# Fitting a helical minibinder to a DinB superfamily protein

The starting design is a 94-residue, three-helix minibinder that lays helices 1 and 3 against a DinB superfamily protein from Bacteroidota. All structures and outcomes described here come from a structural model, so they are plausible but untested predictions.

Target sequence: MSRKIVENIIVQLRDIQNGKTWYDDNLENKIEPISETQAFERPIPEVHSAAELIYHIWVWRMHAIKLLRGQESKLSIESPENWKSNEALKKMGWKKLKADLRESQTELIAFLSDKNDDYLENNTYKPNHALKYLVEGIIHHDLYHLGQIGITIKLLDMDR

Starting binder sequence: DDDELEFVRELAITLYQLMEKMMKIEIKLMERKNELDEDDDEDIEEEIKELKEQLKDIKQEMKQIAQEGIKKLKDPEAKDVIQEVLEIFDAIFD

Predicted structure:
């Protein structure tokens, strides 16, 4: 059975998290140098902190994993869980937030590793919403926020 | 250079907000495309067309702003960050 779509998705998820990409960036390269002090700092009010952004990536990945498994999960832009304050995130801790992000990528890839293209194309997470589109949406979501993390880091470095 | 710092801040806010706007439009576009497959509705087809045009316009605006910013920036590291944003954007839409 064909796995070309699944294999391409797995490559993209790996590259975004900790791979070598043609756009010369990944989440690990951005977040690993960030100190615990800087992680919860918004450089300006209009820009999220690194902690806010990786928590937000994580929660949407966990939402997608539940849906991929055929489980119910409710998350929307209005959900309290969509974003957490820096005060709440400080209590969780920067080391934990990074570990959760890494574990979410591991779990997502592990789930996909034994699937074929038919699984993504012929199953849905809600009526007429194929699993393929859910995973492609997560890839795009990760990429948008990777760009935002880069901006956050640059602004923090300029304020020093 | 205080002028450079202020320019970078303004550029960063603009690009950050354009990425948020593009992300929202892309999500809505995907939702409408799936609704079209469910229903044969001309109003949904017209909304898909409008969302595609909005996305195209914002994509062009974002690229232009980033490219002009790179030309005006003096700080090589700031140029690199903005260039990375452009390349990430190309990865999303290719």
């Amino acid at each position: 059975m064909s796995r070309k779509i699944v294999e391409n998705i797995i490559v993209q998820l790996r590259d975004i998290q900790n791979g070598k990409t043609w756009y010369d960036d990944n989440l690990e390269n951005k977040i690993e140098p960030i100190s615990e002090t800087q992680a919860f700092e918004r450089p300006i009010p209009e820009v999220h902190s690194a902690a806010e952004l990786i928590y937000h990536i994580w929660v949407w990945r966990m939402h997608a994993i539940k849906l991929l498994r055929g489980q119910e999960s409710k998350l929307s832009i209005e959900s309290p869980e969509n974003w957490k304050s820096n005060e709440a995130l400080k209590k969780m801790g920067w080391k934990k937030l990074k570990a959760d992000l890494r574990e979410s990528q591991t779990e997502l890839i592990a789930f996909l590793s034994d699937k074929n293209d038919d699984y993504l194309e012929n199953n849905t997470y809600k009526p007429n919403h194929a699993l393929k589109y859910l995973v492609e949406g997560i890839i795009h979501h990760d990429l948008y926020h990777l760009g935002q993390i880069g901006i956050t880091i640059k602004l923090l470095d300029m304020d020093r | 250079d205080d002028d450079e710092l202020e320019f970078v801040r303004e550029l960063a806010i603009t690009l950050y907000q354009l990425m948020e706007k593009m992300m929202k439009i892309e999500i809505k576009l995907m939702e409408r495309k799936n609704e079209l497959d469910e229903d044969d509705d001309e109003d949904i087809e017209e909304e898909i067309k409008e969302l595609k045009e909005q996305l195209k316009d914002i994509k062009q605006e974002m690229k232009q702003i980033a490219q002009e910013g790179i030309k005006k920036l003096k700080d090589p590291e700031a140029k690199d960050v903005i260039q990375e944003v452009l390349e990430i954007f190309d990865a999303i839409f290719d």

Both binder helices meet a target helix that includes H140, L143, Y144, Q148, I151, K154 and L155. Helix 1 also reaches the target loop from I44 to H48, and its N-terminal end lies by the target's M158 and D159. Helix 3 runs beside another target loop, W22 to D25. Each mutant is built on the baseline, the best design so far, and compared with it. All edits are in the binder.

## The acidic loop and other polar contacts

The first mutant combines N34->A, E84->I and E87->K, and it comes out ahead in the prediction. On helix 3, E84 forms a salt bridge with the target's K30 but sits close to the like charge of D25, whereas I84 simply packs against D25. K87 keeps the old contact with the target's Y23 and trades W22 for a salt bridge to D24. On helix 1, A34 retains the target's H129 and lets go of N128. Removing negative charge beside an acidic loop is a likely benefit, though no edit is tested alone. All three are carried forward.

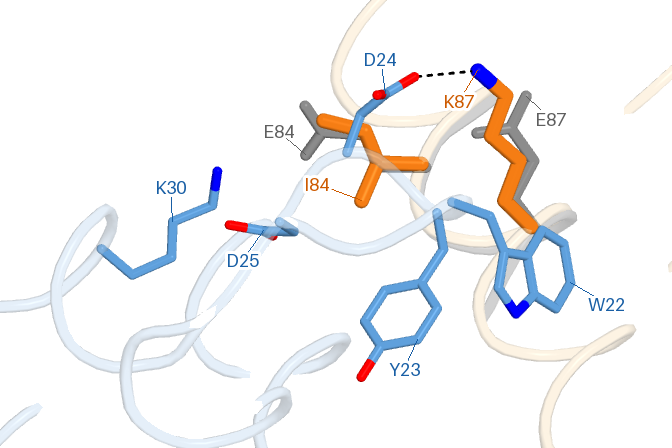
E84->I and E87->K beside the target's W22 to D25 and K30, with old side chains gray, new ones orange and target residues blue. Dashes in these pictures mark polar contacts in a single prediction; the text follows the consensus of the predictions, so the two can differ.

Together, D37->R, E77->A and K87->Y are predicted to impair binding severely. Positions 37 and 77 only graze the target, before and after. Y87 rests on the target's W22 and Y23 but cannot make the salt bridge to D24. That loss is the clearest suspect, although the other edits also alter charge.

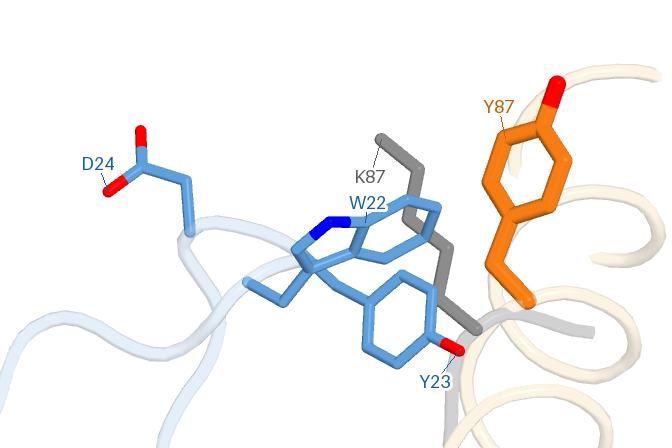
K87->Y next to the target's W22, Y23 and D24.

A mutant with Y16->E, A66->V and I84->E falls far behind in the prediction. Y16, on helix 1, packs against the target's V47, Q148 and I151 and hydrogen-bonds to H48. Glutamate lacks that broad ring and engages only Q148. Meanwhile, E84 puts negative charge back beside the target's D25, and position 66 on helix 2 stays out of contact. Either of the new glutamates could be responsible.

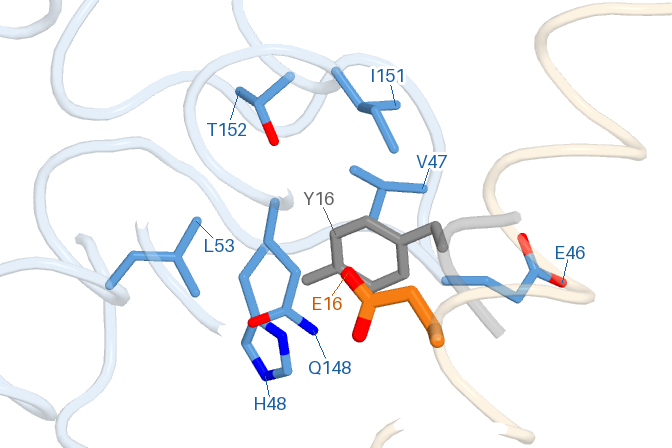
Y16->E among the target's V47, H48, Q148 and I151.

With R9->I, E38->N and K87->H, predicted binding is much impaired. On helix 1, R9 packs on the target's L155 and pairs with D159, while the short, uncharged I9 only brushes I44 and L155. N38 loses an already faint contact. H87, like tyrosine, lies against the target's W22 and Y23 without bridging to D24. The loss of charge pairing at both ends of the interface plausibly explains the result.

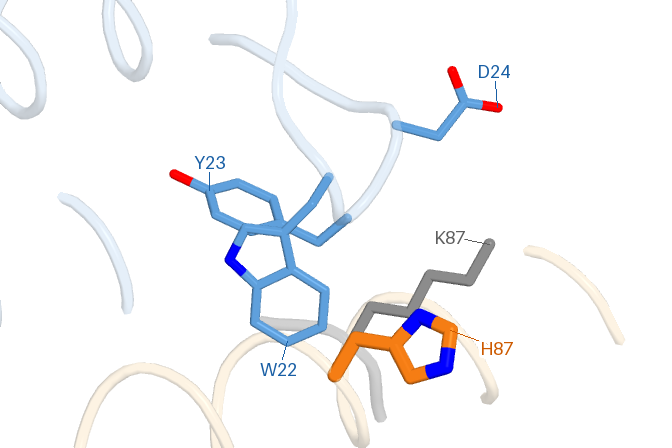
K87->H with the target's W22, Y23 and D24.

## Helix 1 and the central target helix

The single edit I27->F is predicted to improve binding. I27, on helix 1, makes no lasting contact, but the longer phenylalanine reaches the target's G137 and H141. Glycine has no side chain, so it probably leaves room for a flat ring to settle against the helix. F27 joins the baseline.

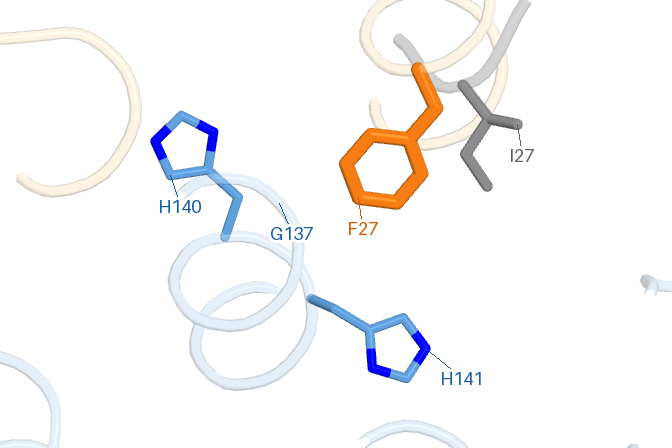
I27->F near the target's G137, H140 and H141.

E20->A, also made alone, comes out behind in the prediction. On helix 1, E20 hydrogen-bonds to the target's Q148, which alanine scarcely reaches. In this pose, the glutamine's amide appears to benefit from a polar partner.

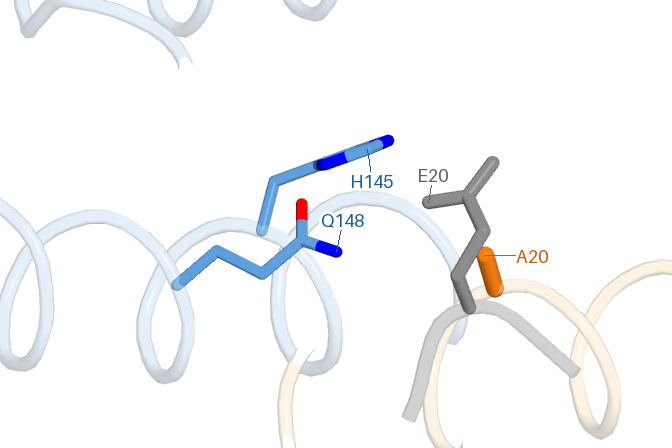
E20->A beside the target's H145 and Q148.

The prediction also puts Y16->F, M19->N and A78->W behind the baseline. F16 still packs on the target's V47 and Q148, but loses I151 and the hydrogen bonds to H48, suggesting a role for the tyrosine hydroxyl. N19 gives up packing on the target's G147 and bonds to the backbone of Y144, and the link from E20 to Q148 disappears. On helix 3, W78 spreads over the target's K154, L155 and M158, where alanine hardly made contact. Even with that added surface, the combination does not pay off.

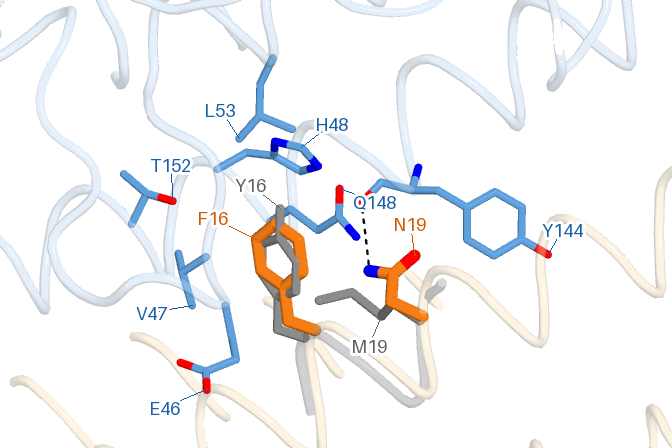
Y16->F and M19->N near the target's V47, H48, Y144 and Q148.

## The patch around K154 and M158

E77->D leaves predicted binding essentially unchanged. Both acidic side chains, at the start of helix 3, only skim the target's K154. The binder's F27 also loses its packing on G137 and H141 at no evident cost, so those contacts may not fully explain its earlier benefit. The baseline keeps E77.

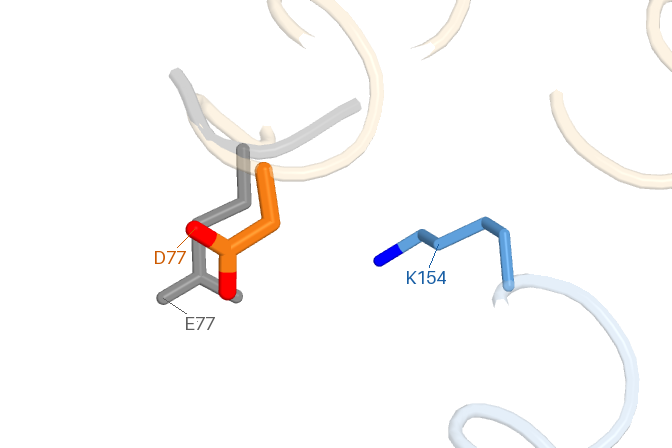
E77->D near the target's K154.

The combination of V8->L, M19->A and A34->K comes out ahead in the prediction. The pose shifts: where V8 met the target's M158, the longer L8 packs on K154 and L155. The binder's E4 now rests on M158, L5 on D159 and Y16 on H48. A19 withdraws from the target's G147 and Q148, K34 leaves H129, and E20 no longer bonds to Q148. A larger side chain at 8 and a smaller one at 19 may let helix 1 seat differently, but the credit cannot be divided. All three edits are carried forward.

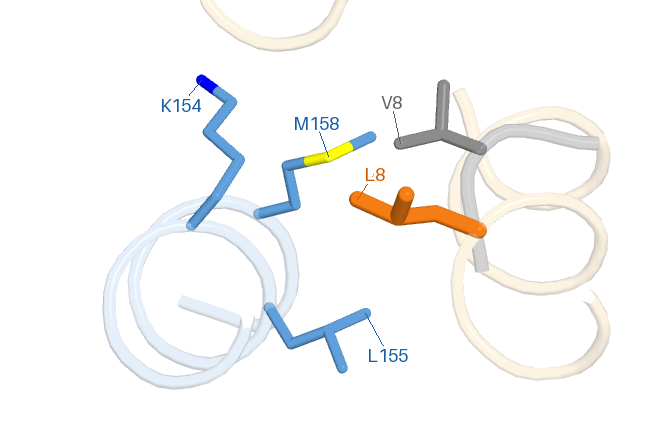
V8->L against the target's K154, L155 and M158.

A12->V, M30->A and F89->W make little net difference to the prediction. On helix 1, V12 packs on the target's I151, which alanine only grazed, and A30 drops a marginal contact with K126. On helix 3, W89 keeps the packing on the target's Y144 and adds a hydrogen bond to its backbone. However, Y16 loses its hold on H48 and L8 leaves K154. Gains and losses may cancel, and the baseline stands.

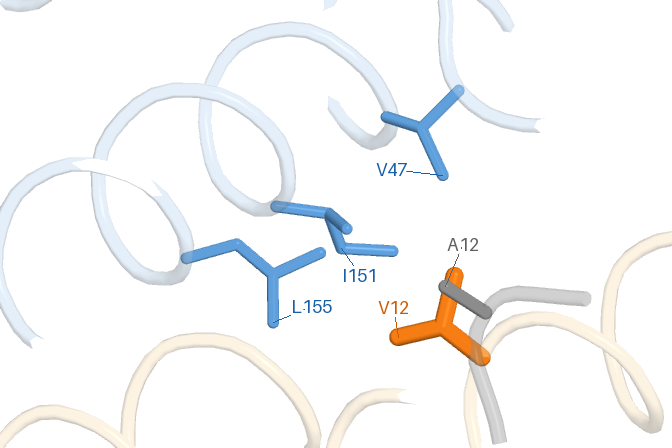
A12->V facing the target's V47, I151 and L155.

Combining L5->A, M62->V and I82->L sets the design far back in the prediction. L5 lies against the target's M158 and D159, while A5 hardly reaches M158. On helix 2, the long M62 extends to the target's Y144, and valine falls short. On helix 3, I82 packs on the target's I151, but the differently branched leucine does not. The pose shifts, and the combined loss of nonpolar packing is a likely cause of the decline.

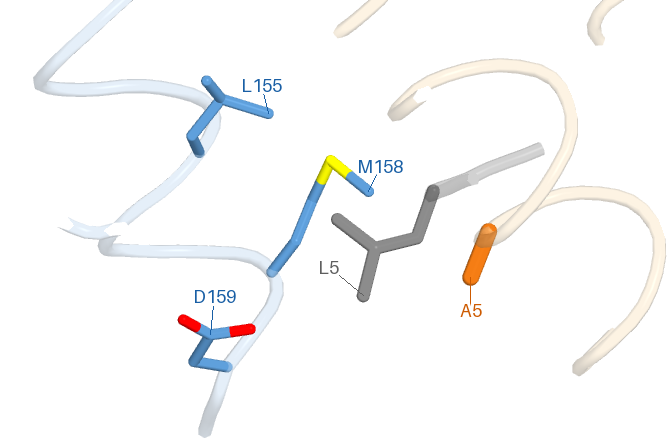
L5->A by the target's L155, M158 and D159.

## Along helices 1 and 3

L8->V, I84->E and I92->L are predicted to impair binding heavily. The pose moves, with V8 returning to the target's M158 and E84 lying against K154 instead of D25. At the end of helix 3, L92 keeps the target's L143 and Y144 but exchanges H140 for Y23. Y16 also loses its bond to the H48 backbone. Since two edits undo parts of earlier gains, the blame cannot be pinned on L92.

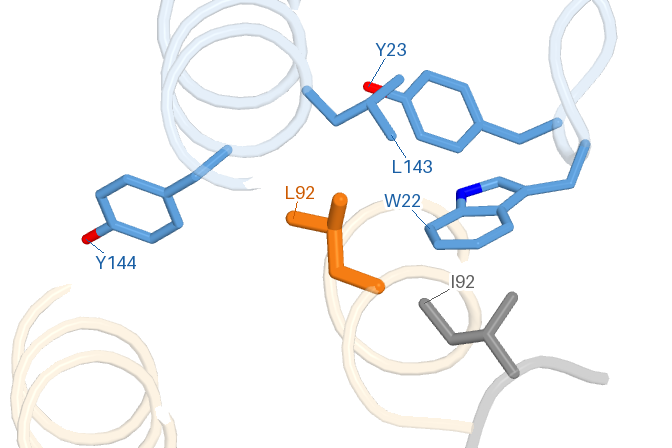
I92->L near the target's W22, Y23, L143 and Y144, with the old binder laid onto the new pose.

F27->W, I82->V and A91->K come out about level with the baseline in the prediction. In the current pose, F27 only brushes the target's I77, and the larger tryptophan packs against it. V82 loses the target's I151, while K91 on helix 3 rests on W22 as alanine did. The contact at 82 therefore seems dispensable, unless another edit compensates. None of these edits is kept.

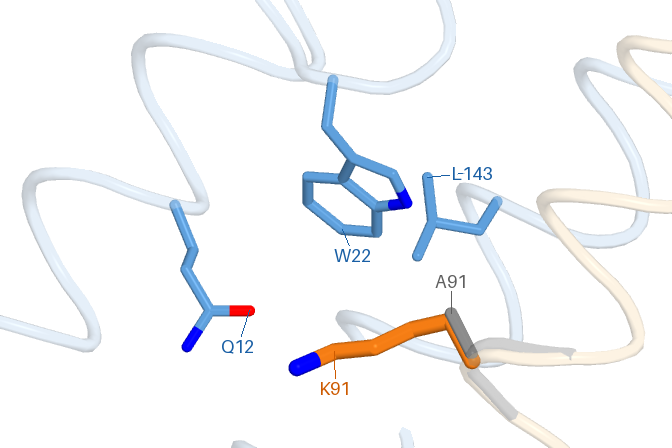
A91->K beside the target's Q12, W22 and L143.

The mutant carrying Y16->S, E77->K and A78->E lands far behind in the prediction. The model cannot place it reliably, so only the old contacts offer clues. Serine is probably too small to span the target's V47, H48 and Q148 as Y16 does. In this baseline E77 forms a salt bridge with the target's K154, which a lysine would be expected to repel, and A78 packs against that same residue.

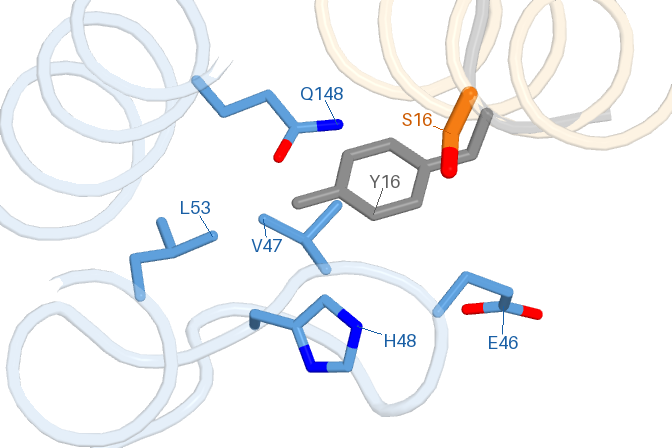
Y16->S near the target's V47, H48 and Q148, with the mutant laid onto the earlier design's pose.

On its own, R9->K is predicted to impair binding sharply. Lysine preserves the positive charge and the packing on the target's I44, yet the salt bridge to D159 disappears. The binder's E4, V81 and I82 also lose contacts, though L8, M22 and M23 gain some. Arginine's longer reach and broad guanidinium group probably matter here, which also fits the loss of this bridge with isoleucine.

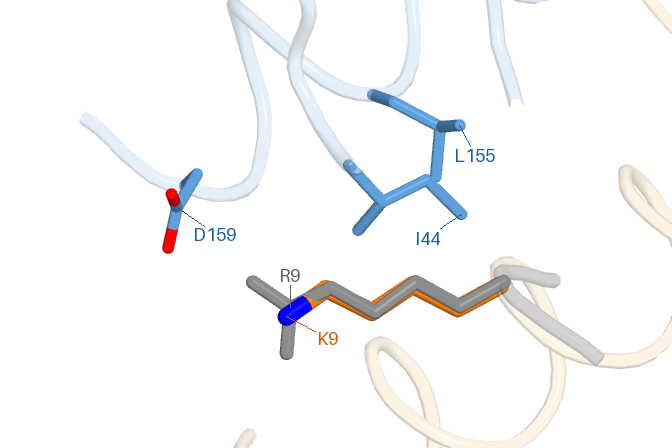
R9->K with the target's I44, L155 and D159.

## What this target wants from a binder

The best design is the mutant that introduces L8, A19 and K34. Relative to the start, it carries V8->L, M19->A, I27->F, N34->K, E84->I and E87->K. It comes out far ahead in the prediction, with a confidently modelled interface.

Final binder sequence: DDDELEFLRELAITLYQLAEKMMKIEFKLMERKKELDEDDDEDIEEEIKELKEQLKDIKQEMKQIAQEGIKKLKDPEAKDVIQIVLKIFDAIFD

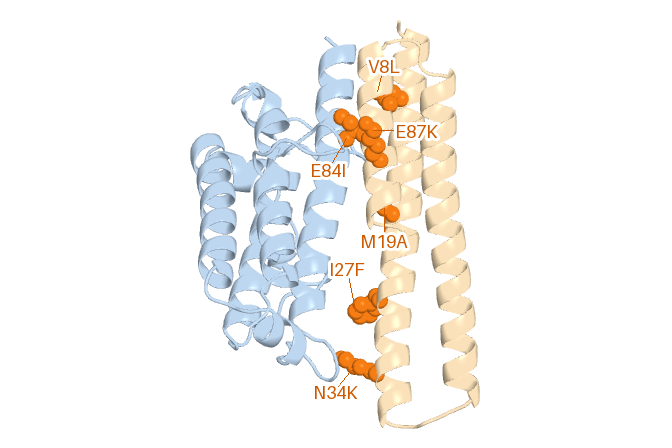
The whole final complex, with the target pale blue, the binder pale orange and side chains that differ from the start as orange spheres.

On helix 1, the predictions favor arginine at 9 to pair with the target's D159, and tyrosine at 16 to pack on V47 and Q148 while bonding to the H48 backbone. Leucines at 5 and 8 cover the target patch from K154 to D159. An aromatic ring at 27 is favored, although its contacts vary with the pose, and a small residue at 19 is accommodated.

On helix 3, they favor lysine at 87 and an uncharged residue at 84 beside the target's D24 and D25, with acidic D75 and E77 near K154. The binder's V81, V85, I88, F89 and I92, joined by M62 from helix 2, form a nonpolar face against the target helix around L143, Y144 and I151.

The predictions argue most directly against lysine at 9 and, in the earlier pose, alanine at 20. Evidence from combined edits also discourages replacing Y16 or K87, restoring glutamate at 84, or trimming L5 and M62. Extra bulk brings no assured gain, and the predictions favor keeping the charge pairs and the hydrogen bond from Y16 intact.